The target is a bacterial MEKHLA domain-containing protein.

Target sequence: MILPNGGVGVGPDHAERLIHSYRRLTGNELLPGPESSGSLTERLFLSPIVVLSHGTEDDPVLNYGNQAALNLWEMDWETFTRTPSRYTAEEMERTQRVQLLKKVQEQGYADDYTGIRISRSGRRFYIKKATVWNITDEDGRYAGQAACFSEFEYC

The starting design, an 83-residue minibinder: EKKPFSGYASKEQKEFIDELFKAYEEEVEKNAKLIAKVKKLGLSKETKQKIIDEILDAEMKTMNKYFKITKMISEEAMEKAKQ

This is the structural model for those sequences.
Amino acid sequence: MILPNGGVGVGPDHAERLIHSYRRLTGNELLPGPESSGSLTERLFLSPIVVLSHGTEDDPVLNYGNQAALNLWEMDWETFTRTPSRYTAEEMERTQRVQLLKKVQEQGYADDYTGIRISRSGRRFYIKKATVWNITDEDGRYAGQAACFSEFEYC
Amino acid sequence: EKKPFSGYASKEQKEFIDELFKAYEEEVEKNAKLIAKVKKLGLSKETKQKIIDEILDAEMKTMNKYFKITKMISEEAMEKAKQ
């Protein structure tokens, strides 16, 4: 198993926060399948579902991306977890962002996000349906925001 | 327990949150006009893009600060409801 080292998202606590917050808010399992498969950290990192998150800074920085996300954004872990989230969005995406944040503020998540993102090399890809949710720590406090999706199309 | 944070907020708190989102929408509209004007300036392509990036950086920071404020309001409302 090759898991990344360093950074906020490396520890098992972060994987647990992602998975538990997703379950609490959406009522669904982020990692469906047999409960005896590897550690949560390993299962999340190797999942074919793209999963990423950012922290709570005023200019949020990506702090987790599983292998599928790293491949899609064409970044290694160190590059990905140093990247401000805003660098991955196309200019037009801004007009939809307010509606997304309203849903997430009202419900804690939204499961109908669509948008265009840009990889490190400039490749644009369309996400048709993604779930965005608030990450909470053990005390229920906001610990960042995450997204996951299974399908995308290059533009 | 299964309520989202916003389910605990009062009517007045929700109205203030709505005002923050409206203020952000107005900033987005203003910036779209500024970006359109930047594209028409007699500047190099590289300089135009750098200016647009600065405008978008500032806009994104405002959005993130407003979202953080909504979390502060909603978390306090949730904590009080547990008492």

The site centres on a helical stretch of the target that includes Arg94, Val98, Leu101, Lys102 and Gln105. Beside it lie strand residues such as Thr136 and loops bearing Asp58 and Tyr142. The binder faces this surface with an N-terminal loop and two helices.

All structures and binding effects here are computed predictions, not measurements. Each variant is compared with the parent sequence, meaning the best design so far.

## Variant 1: p.Glu75Gln

Problem: Does p.Glu75Gln outperform the starting design at binding?

Solution: Yes, it is predicted to, and it becomes the parent sequence. In binder helix 2, either side chain rests against target Arg141 and hydrogen-bonds to the Tyr142 backbone, while binder Thr70 loses contact with target Gln105. These contacts do not explain the gain.

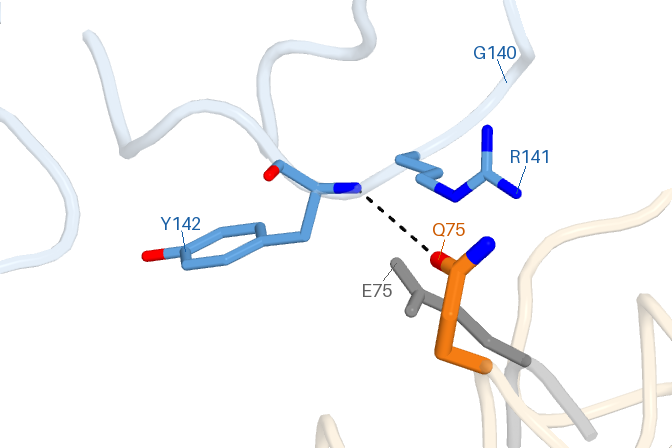
The p.Glu75Gln edit, with the old side chain gray, the new one orange, and target Gly140, Arg141 and Tyr142 blue. Throughout, dashed lines are the polar contacts of just the one model drawn; the discussion ignores those that don't recur across predictions.

## Variant 2: p.Leu56Gly, p.Lys65Gln

Problem: Could you tell me whether p.Leu56Gly with p.Lys65Gln makes a weaker binder?

Solution: Yes, the prediction is a weaker binder. In helix 2, Leu56 lies against target Arg94, and glycine gives up that contact. Position 65 has no lasting target contact before or after. Lost packing and glycine's poor helix propensity are plausible causes, though neither edit is tested alone.

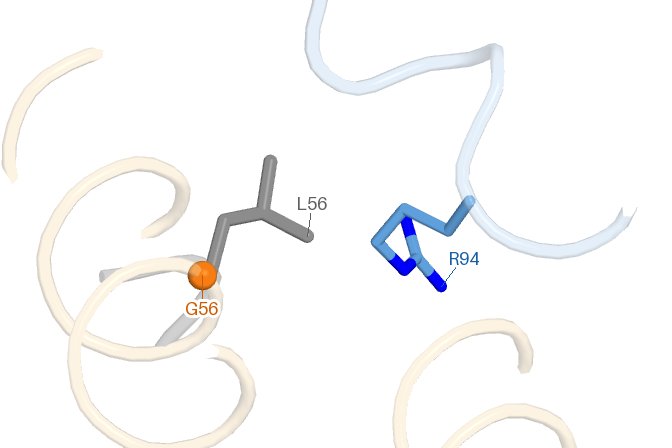
The p.Leu56Gly edit beside target Arg94.

## Variant 3: p.Phe21Thr

Problem: Would p.Phe21Thr be a gain or a loss for binding?

Solution: A large predicted loss. Phe21, in helix 1, nestles against target Leu101, Lys102 and Gln105. The variant cannot be placed reliably on the target, so its contacts are unknown. Small, polar threonine probably cannot cover the surface that the ring buries.

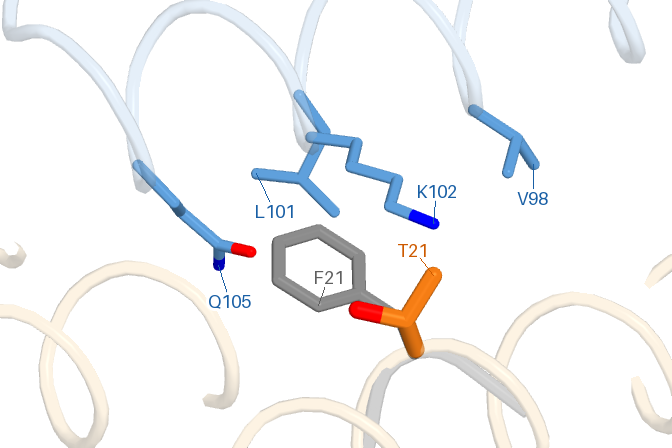
The p.Phe21Thr edit with target Val98, Leu101, Lys102 and Gln105.

## Variant 4: p.Glu25Asp

Problem: Does p.Glu25Asp bind less well than the parent sequence?

Solution: Yes, it is expected to bind less well. Glu25, in helix 1, touches target Val98 and forms a salt bridge with Lys102. Aspartate keeps the charge but is one carbon shorter, so reach may matter, although there is no dependable model of the complex to check.

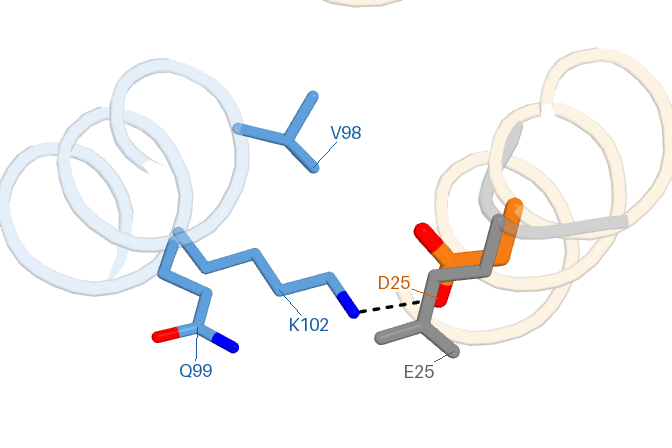
The p.Glu25Asp edit near target Val98, Gln99 and Lys102.

## Variant 5: p.Phe5Thr, p.Glu25Leu, p.Asn64Arg

Problem: Does combining p.Phe5Thr, p.Glu25Leu and p.Asn64Arg outperform the parent sequence?

Solution: No, it is predicted to underperform by far. In the parent sequence, loop residue Phe5 covers target Thr136 and Gly140 through Tyr142, Glu25 pairs with target Lys102, and Asn64 in helix 2 hydrogen-bonds to the target's Asp58 backbone. With three patches altered and the new binding arrangement uncertain, no single edit can be blamed.

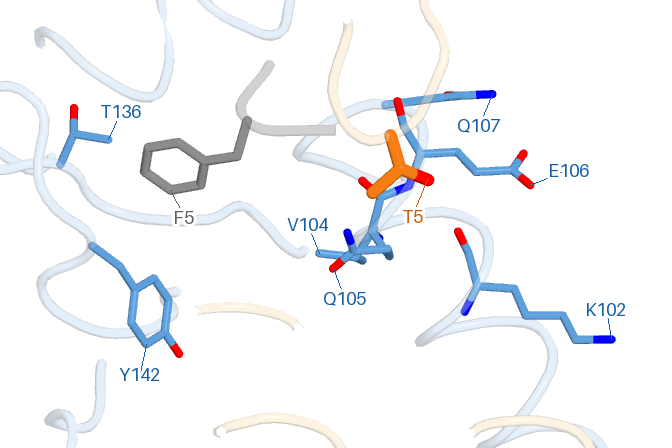
The p.Phe5Thr edit, overlaid on the parent sequence's pose, with target residues including Gln105, Thr136 and Tyr142.

## Variant 6: p.Glu1Asp, p.Glu59Asn

Problem: Might p.Glu1Asp with p.Glu59Asn make this a weaker binder?

Solution: Yes, far weaker in the prediction, with no convincing placement. Glu1 only grazes target Arg24, whereas Glu59 in helix 2 lies along target Arg94 and forms a salt bridge with it. Neutral asparagine cannot supply that charge pairing, making it the likelier, though unproven, cause.

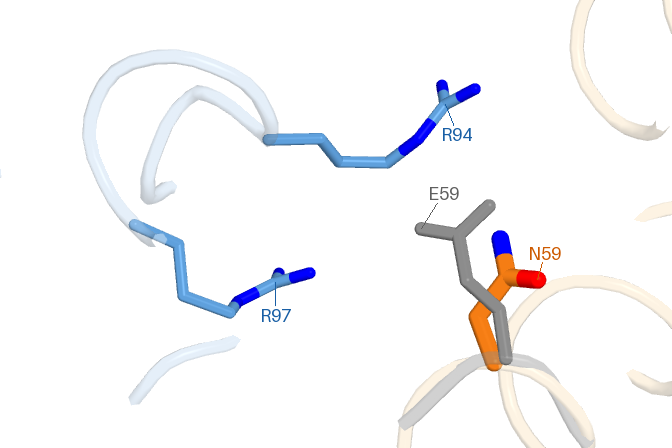
The p.Glu59Asn edit, overlaid on the parent sequence's pose, with target Arg94 and Arg97.

## Variant 7: p.Glu59Trp, p.Phe67Asp

Problem: Would p.Glu59Trp with p.Phe67Asp be a gain or a loss?

Solution: A large loss in computed binding, and the bound structure is uncertain. Tryptophan removes the charge that pairs with target Arg94. Aspartate replaces a helix 2 ring that meets target Leu101 and Gln145, and burying a charge beside leucine is usually costly. Either edit could be responsible.

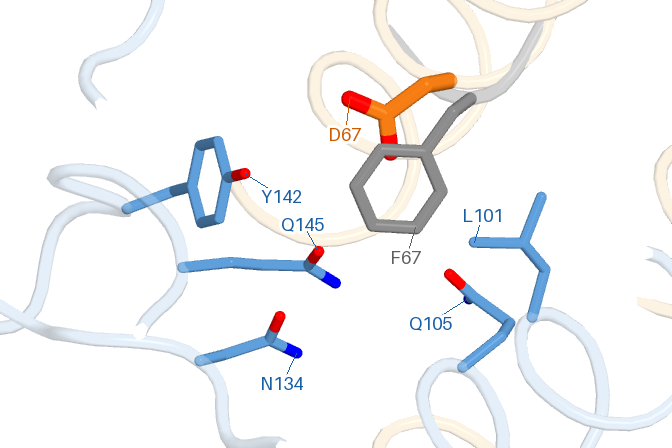
The p.Phe67Asp edit, overlaid on the parent sequence's pose, with target residues including Leu101, Tyr142 and Gln145.

## Variant 8: p.Lys71Met

Problem: Does p.Lys71Met bind less well than the parent sequence?

Solution: No, it is predicted to bind better, and the edit is kept. Both side chains reach from helix 2 to target Tyr142. Methionine is similarly long and flexible but uncharged, which probably suits close packing against this ring. Elsewhere, binder Lys61 gains contact with target Asp59, while binder Phe5 leaves Tyr142.

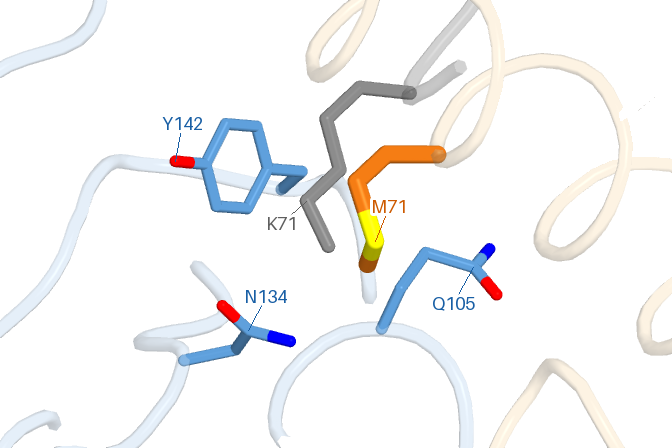
The p.Lys71Met edit with target Gln105, Asn134 and Tyr142.

## Variant 9: p.Phe21Ala, p.Asp57Ser

Problem: Does p.Phe21Ala with p.Asp57Ser outperform the parent sequence?

Solution: No, its modelled binding is far worse. Ala21 still touches target Lys102 but loses Leu101 and Gln105. In helix 2, Ser57 touches target Arg86 without aspartate's salt bridge, though a like-charge approach to target Asp59 also disappears. The earlier threonine result suggests that losing the ring could be enough, but both edits may contribute.

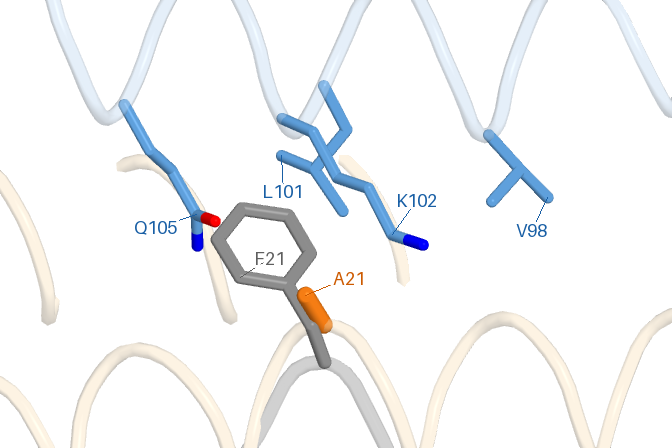
The p.Phe21Ala edit facing target Val98, Leu101, Lys102 and Gln105.

## Variant 10: p.Phe21Arg

Problem: Can you tell whether p.Phe21Arg weakens the binder?

Solution: Yes, predicted binding is much weaker. Despite its length, arginine retains only the contact with target Lys102, losing Leu101 and Gln105. Size alone seems insufficient: this patch appears to prefer a broad nonpolar face.

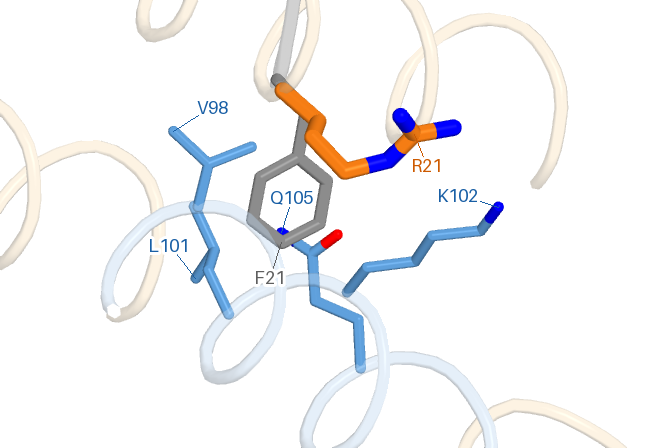
The p.Phe21Arg edit beside target Val98, Leu101, Lys102 and Gln105.

## Variant 11: p.Gln75Glu

Problem: Would p.Gln75Glu be a gain or a loss for binding?

Solution: Neither, as predicted binding is about the same, so the parent sequence keeps Gln75. Glutamate preserves the contact with target Arg141 and the hydrogen bond to the Tyr142 backbone. Glutamine's earlier advantage does not show in this Met71 background, for reasons the contacts leave unclear.

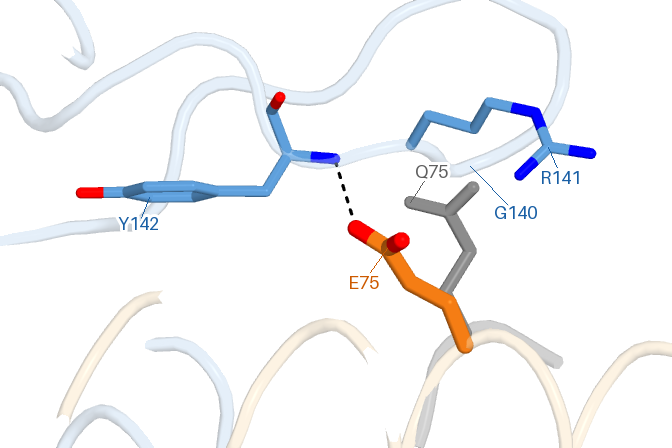
The p.Gln75Glu edit with target Gly140, Arg141 and Tyr142.

## Variant 12: p.Phe5Met, p.Phe67Tyr, p.Gln75Glu

Problem: Does a variant with p.Phe5Met, p.Phe67Tyr and p.Gln75Glu bind less well?

Solution: No, it is computed to bind better, and all three edits carry forward. Tyr67 keeps the ring's packing against target Leu101, Gln105 and Tyr142, and adds hydrogen bonds to Asn134, Gln145 and the Gln105 backbone. Met5 touches target Thr136 as phenylalanine does, and Glu75 gains a salt bridge with target Arg141. Since p.Gln75Glu alone is neutral, tyrosine's hydroxyl is an attractive explanation, but its effect is not isolated.

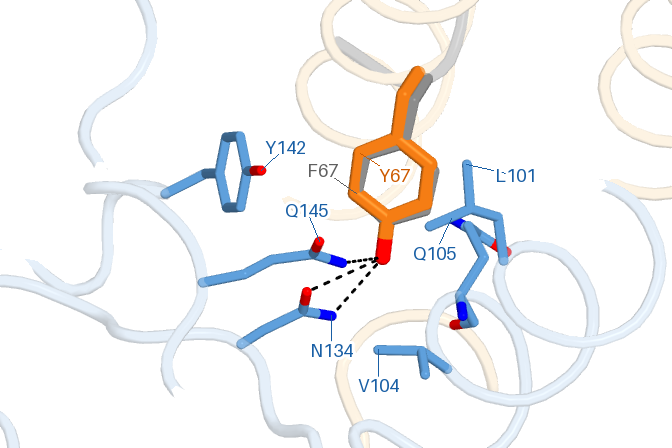
The p.Phe67Tyr edit among target Leu101, Gln105, Asn134, Tyr142 and Gln145.

## Variant 13: p.Asn31Trp

Problem: Does p.Asn31Trp outperform the parent sequence?

Solution: No, it is expected to underperform. Asn31 in helix 1 just brushes target Arg94, and tryptophan finds no stable contact. The hydrogen bond from binder Val28's backbone to Arg94 also disappears, suggesting that the bulky ring disturbs its surroundings.

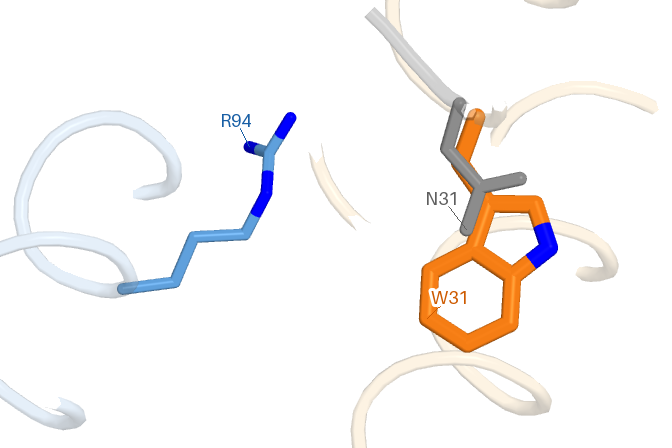
The p.Asn31Trp edit near target Arg94.

## Variant 14: p.Lys2Arg, p.Tyr24Leu

Problem: Would you say that p.Lys2Arg with p.Tyr24Leu makes a weaker binder?

Solution: It is predicted to be stronger, in fact, and both edits join the parent sequence. In the loop, Arg2 settles against target Arg24, which lysine only skims. In helix 1, Leu24 keeps tyrosine's contact with target Val98, a natural nonpolar partner. Either edit may help. The gain comes despite losing binder Glu25's contact with Val98 and binder Glu75's salt bridge with target Arg141.

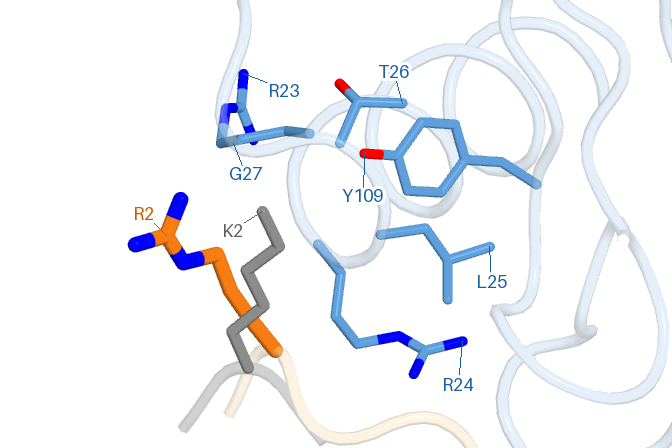
The p.Lys2Arg edit with target Arg23 through Gly27 and Tyr109.

## Variant 15: p.Glu75Gln

Problem: Would p.Glu75Gln be a gain or a loss in this parent sequence?

Solution: Neither one, by prediction, so Glu75 stays. Both residues lean on target Arg141 and hydrogen-bond to the Tyr142 backbone. Charge at this binder position seems to matter little in this background.

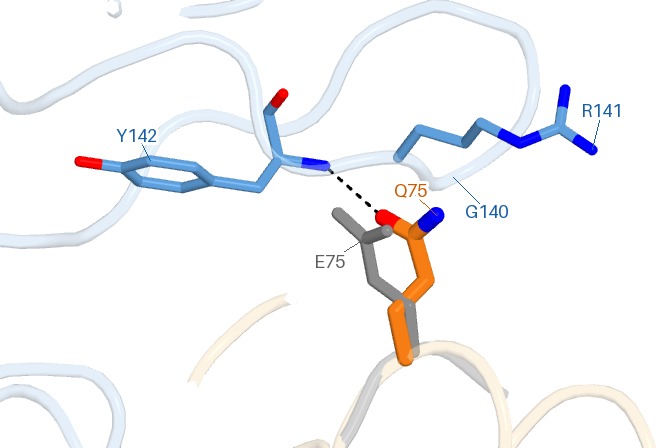
The p.Glu75Gln edit beside target Gly140, Arg141 and Tyr142.

## Variant 16: p.Met71Trp, p.Glu79Ser

Problem: Does p.Met71Trp with p.Glu79Ser bind less well than the parent sequence?

Solution: Yes, far less well in the model. Trp71 keeps target Tyr142 but trades Gln105 for Asn134 and Thr136, and binder Tyr67 loses its hydrogen bond to the Gln105 backbone. Position 79 in helix 2 has no persistent target contact either way. Tryptophan's bulk is the likelier cause, although serine could also destabilize the helix.

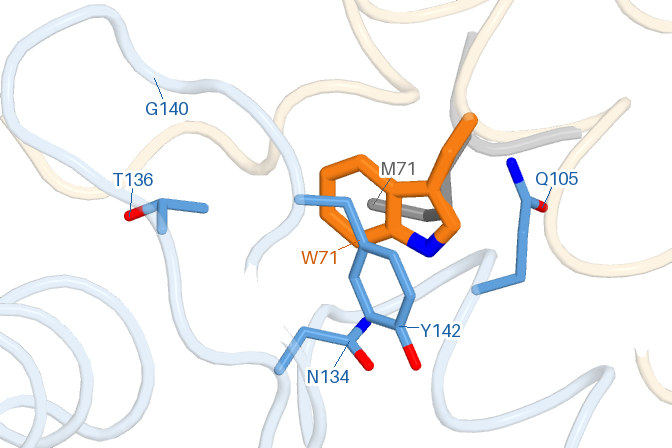
The p.Met71Trp edit with target Gln105, Asn134, Thr136 and Tyr142.

## Variant 17: p.Met71Lys

Problem: Does p.Met71Lys outperform the parent sequence?

Solution: No, its predicted binding is worse. Lysine still touches target Tyr142 and replaces packing against Gln105 with a hydrogen bond, but binder Tyr67 loses its bond to that residue's backbone. Methionine now beats lysine in both directions of the swap, supporting a preference for an uncharged chain here.

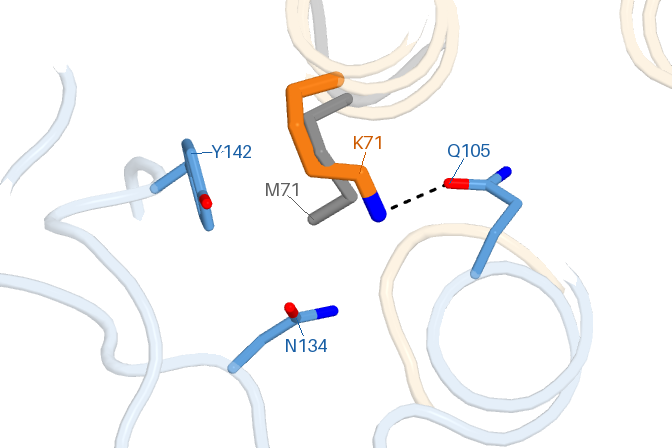
The p.Met71Lys edit near target Gln105, Asn134 and Tyr142.

## Variant 18: p.Val28Ile, p.Tyr67Ile

Problem: Could you tell me if p.Val28Ile with p.Tyr67Ile weakens binding?

Solution: Yes, computed binding is far weaker. Ile28 in helix 1 preserves valine's packing and backbone hydrogen bond with target Arg94. Ile67 retains only target Leu101, giving up Gln105, Tyr142 and the hydrogen bonds of tyrosine. This points to position 67, though the two edits are not separated.

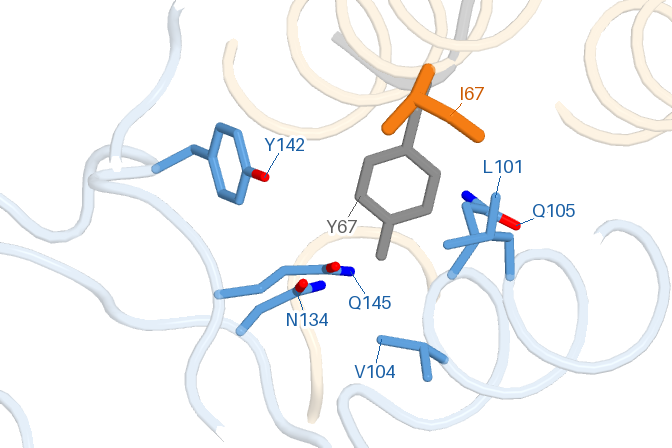
The p.Tyr67Ile edit among target Leu101, Gln105, Asn134, Tyr142 and Gln145.

## What the predictions favor

The best design is variant 14, predicted to bind far better than the start. It differs from the start by p.Lys2Arg, p.Phe5Met, p.Tyr24Leu, p.Phe67Tyr and p.Lys71Met.

Final sequence: ERKPMSGYASKEQKEFIDELFKALEEEVEKNAKLIAKVKKLGLSKETKQKIIDEILDAEMKTMNKYYKITMMISEEAMEKAKQ

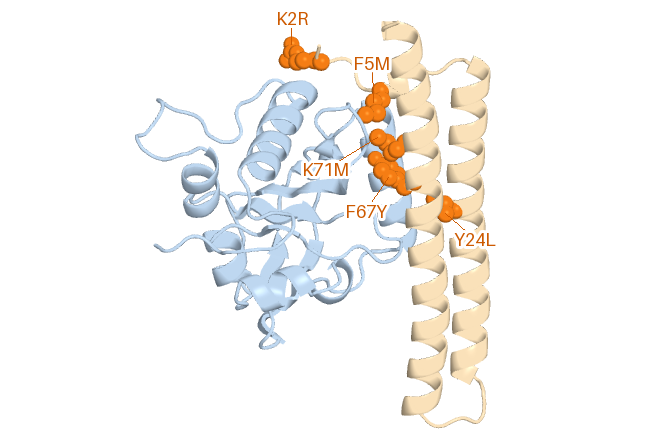
The whole final complex, with the target pale blue, the binder pale orange, and side chains that differ from the start as orange spheres.

The predictions favor a well-fitted, largely nonpolar core around target Leu101, Gln105 and Tyr142. On the binder, single edits support phenylalanine at 21 and flexible, uncharged methionine at 71. Combined edits suggest an aromatic ring at 67, preferably tyrosine, which also reaches target Asn134 and Gln145.

Around that core, they favor keeping binder Glu25 at its full length, and probably Leu56 and acidic Glu59 against target Arg94, along with the backbone hydrogen bond from binder Val28. Binder Arg2 and Leu24 are favored as a pair, while position 75 accepts glutamate or glutamine in the later designs.

The predictions argue against small or charged residues at binder position 21, aspartate at 25, tryptophan at 31 and lysine at 71. With less certainty, because these edits come in combinations, they also argue against glycine at 56, removing the charge at 59, removing the ring at 67 and crowding position 71 with tryptophan.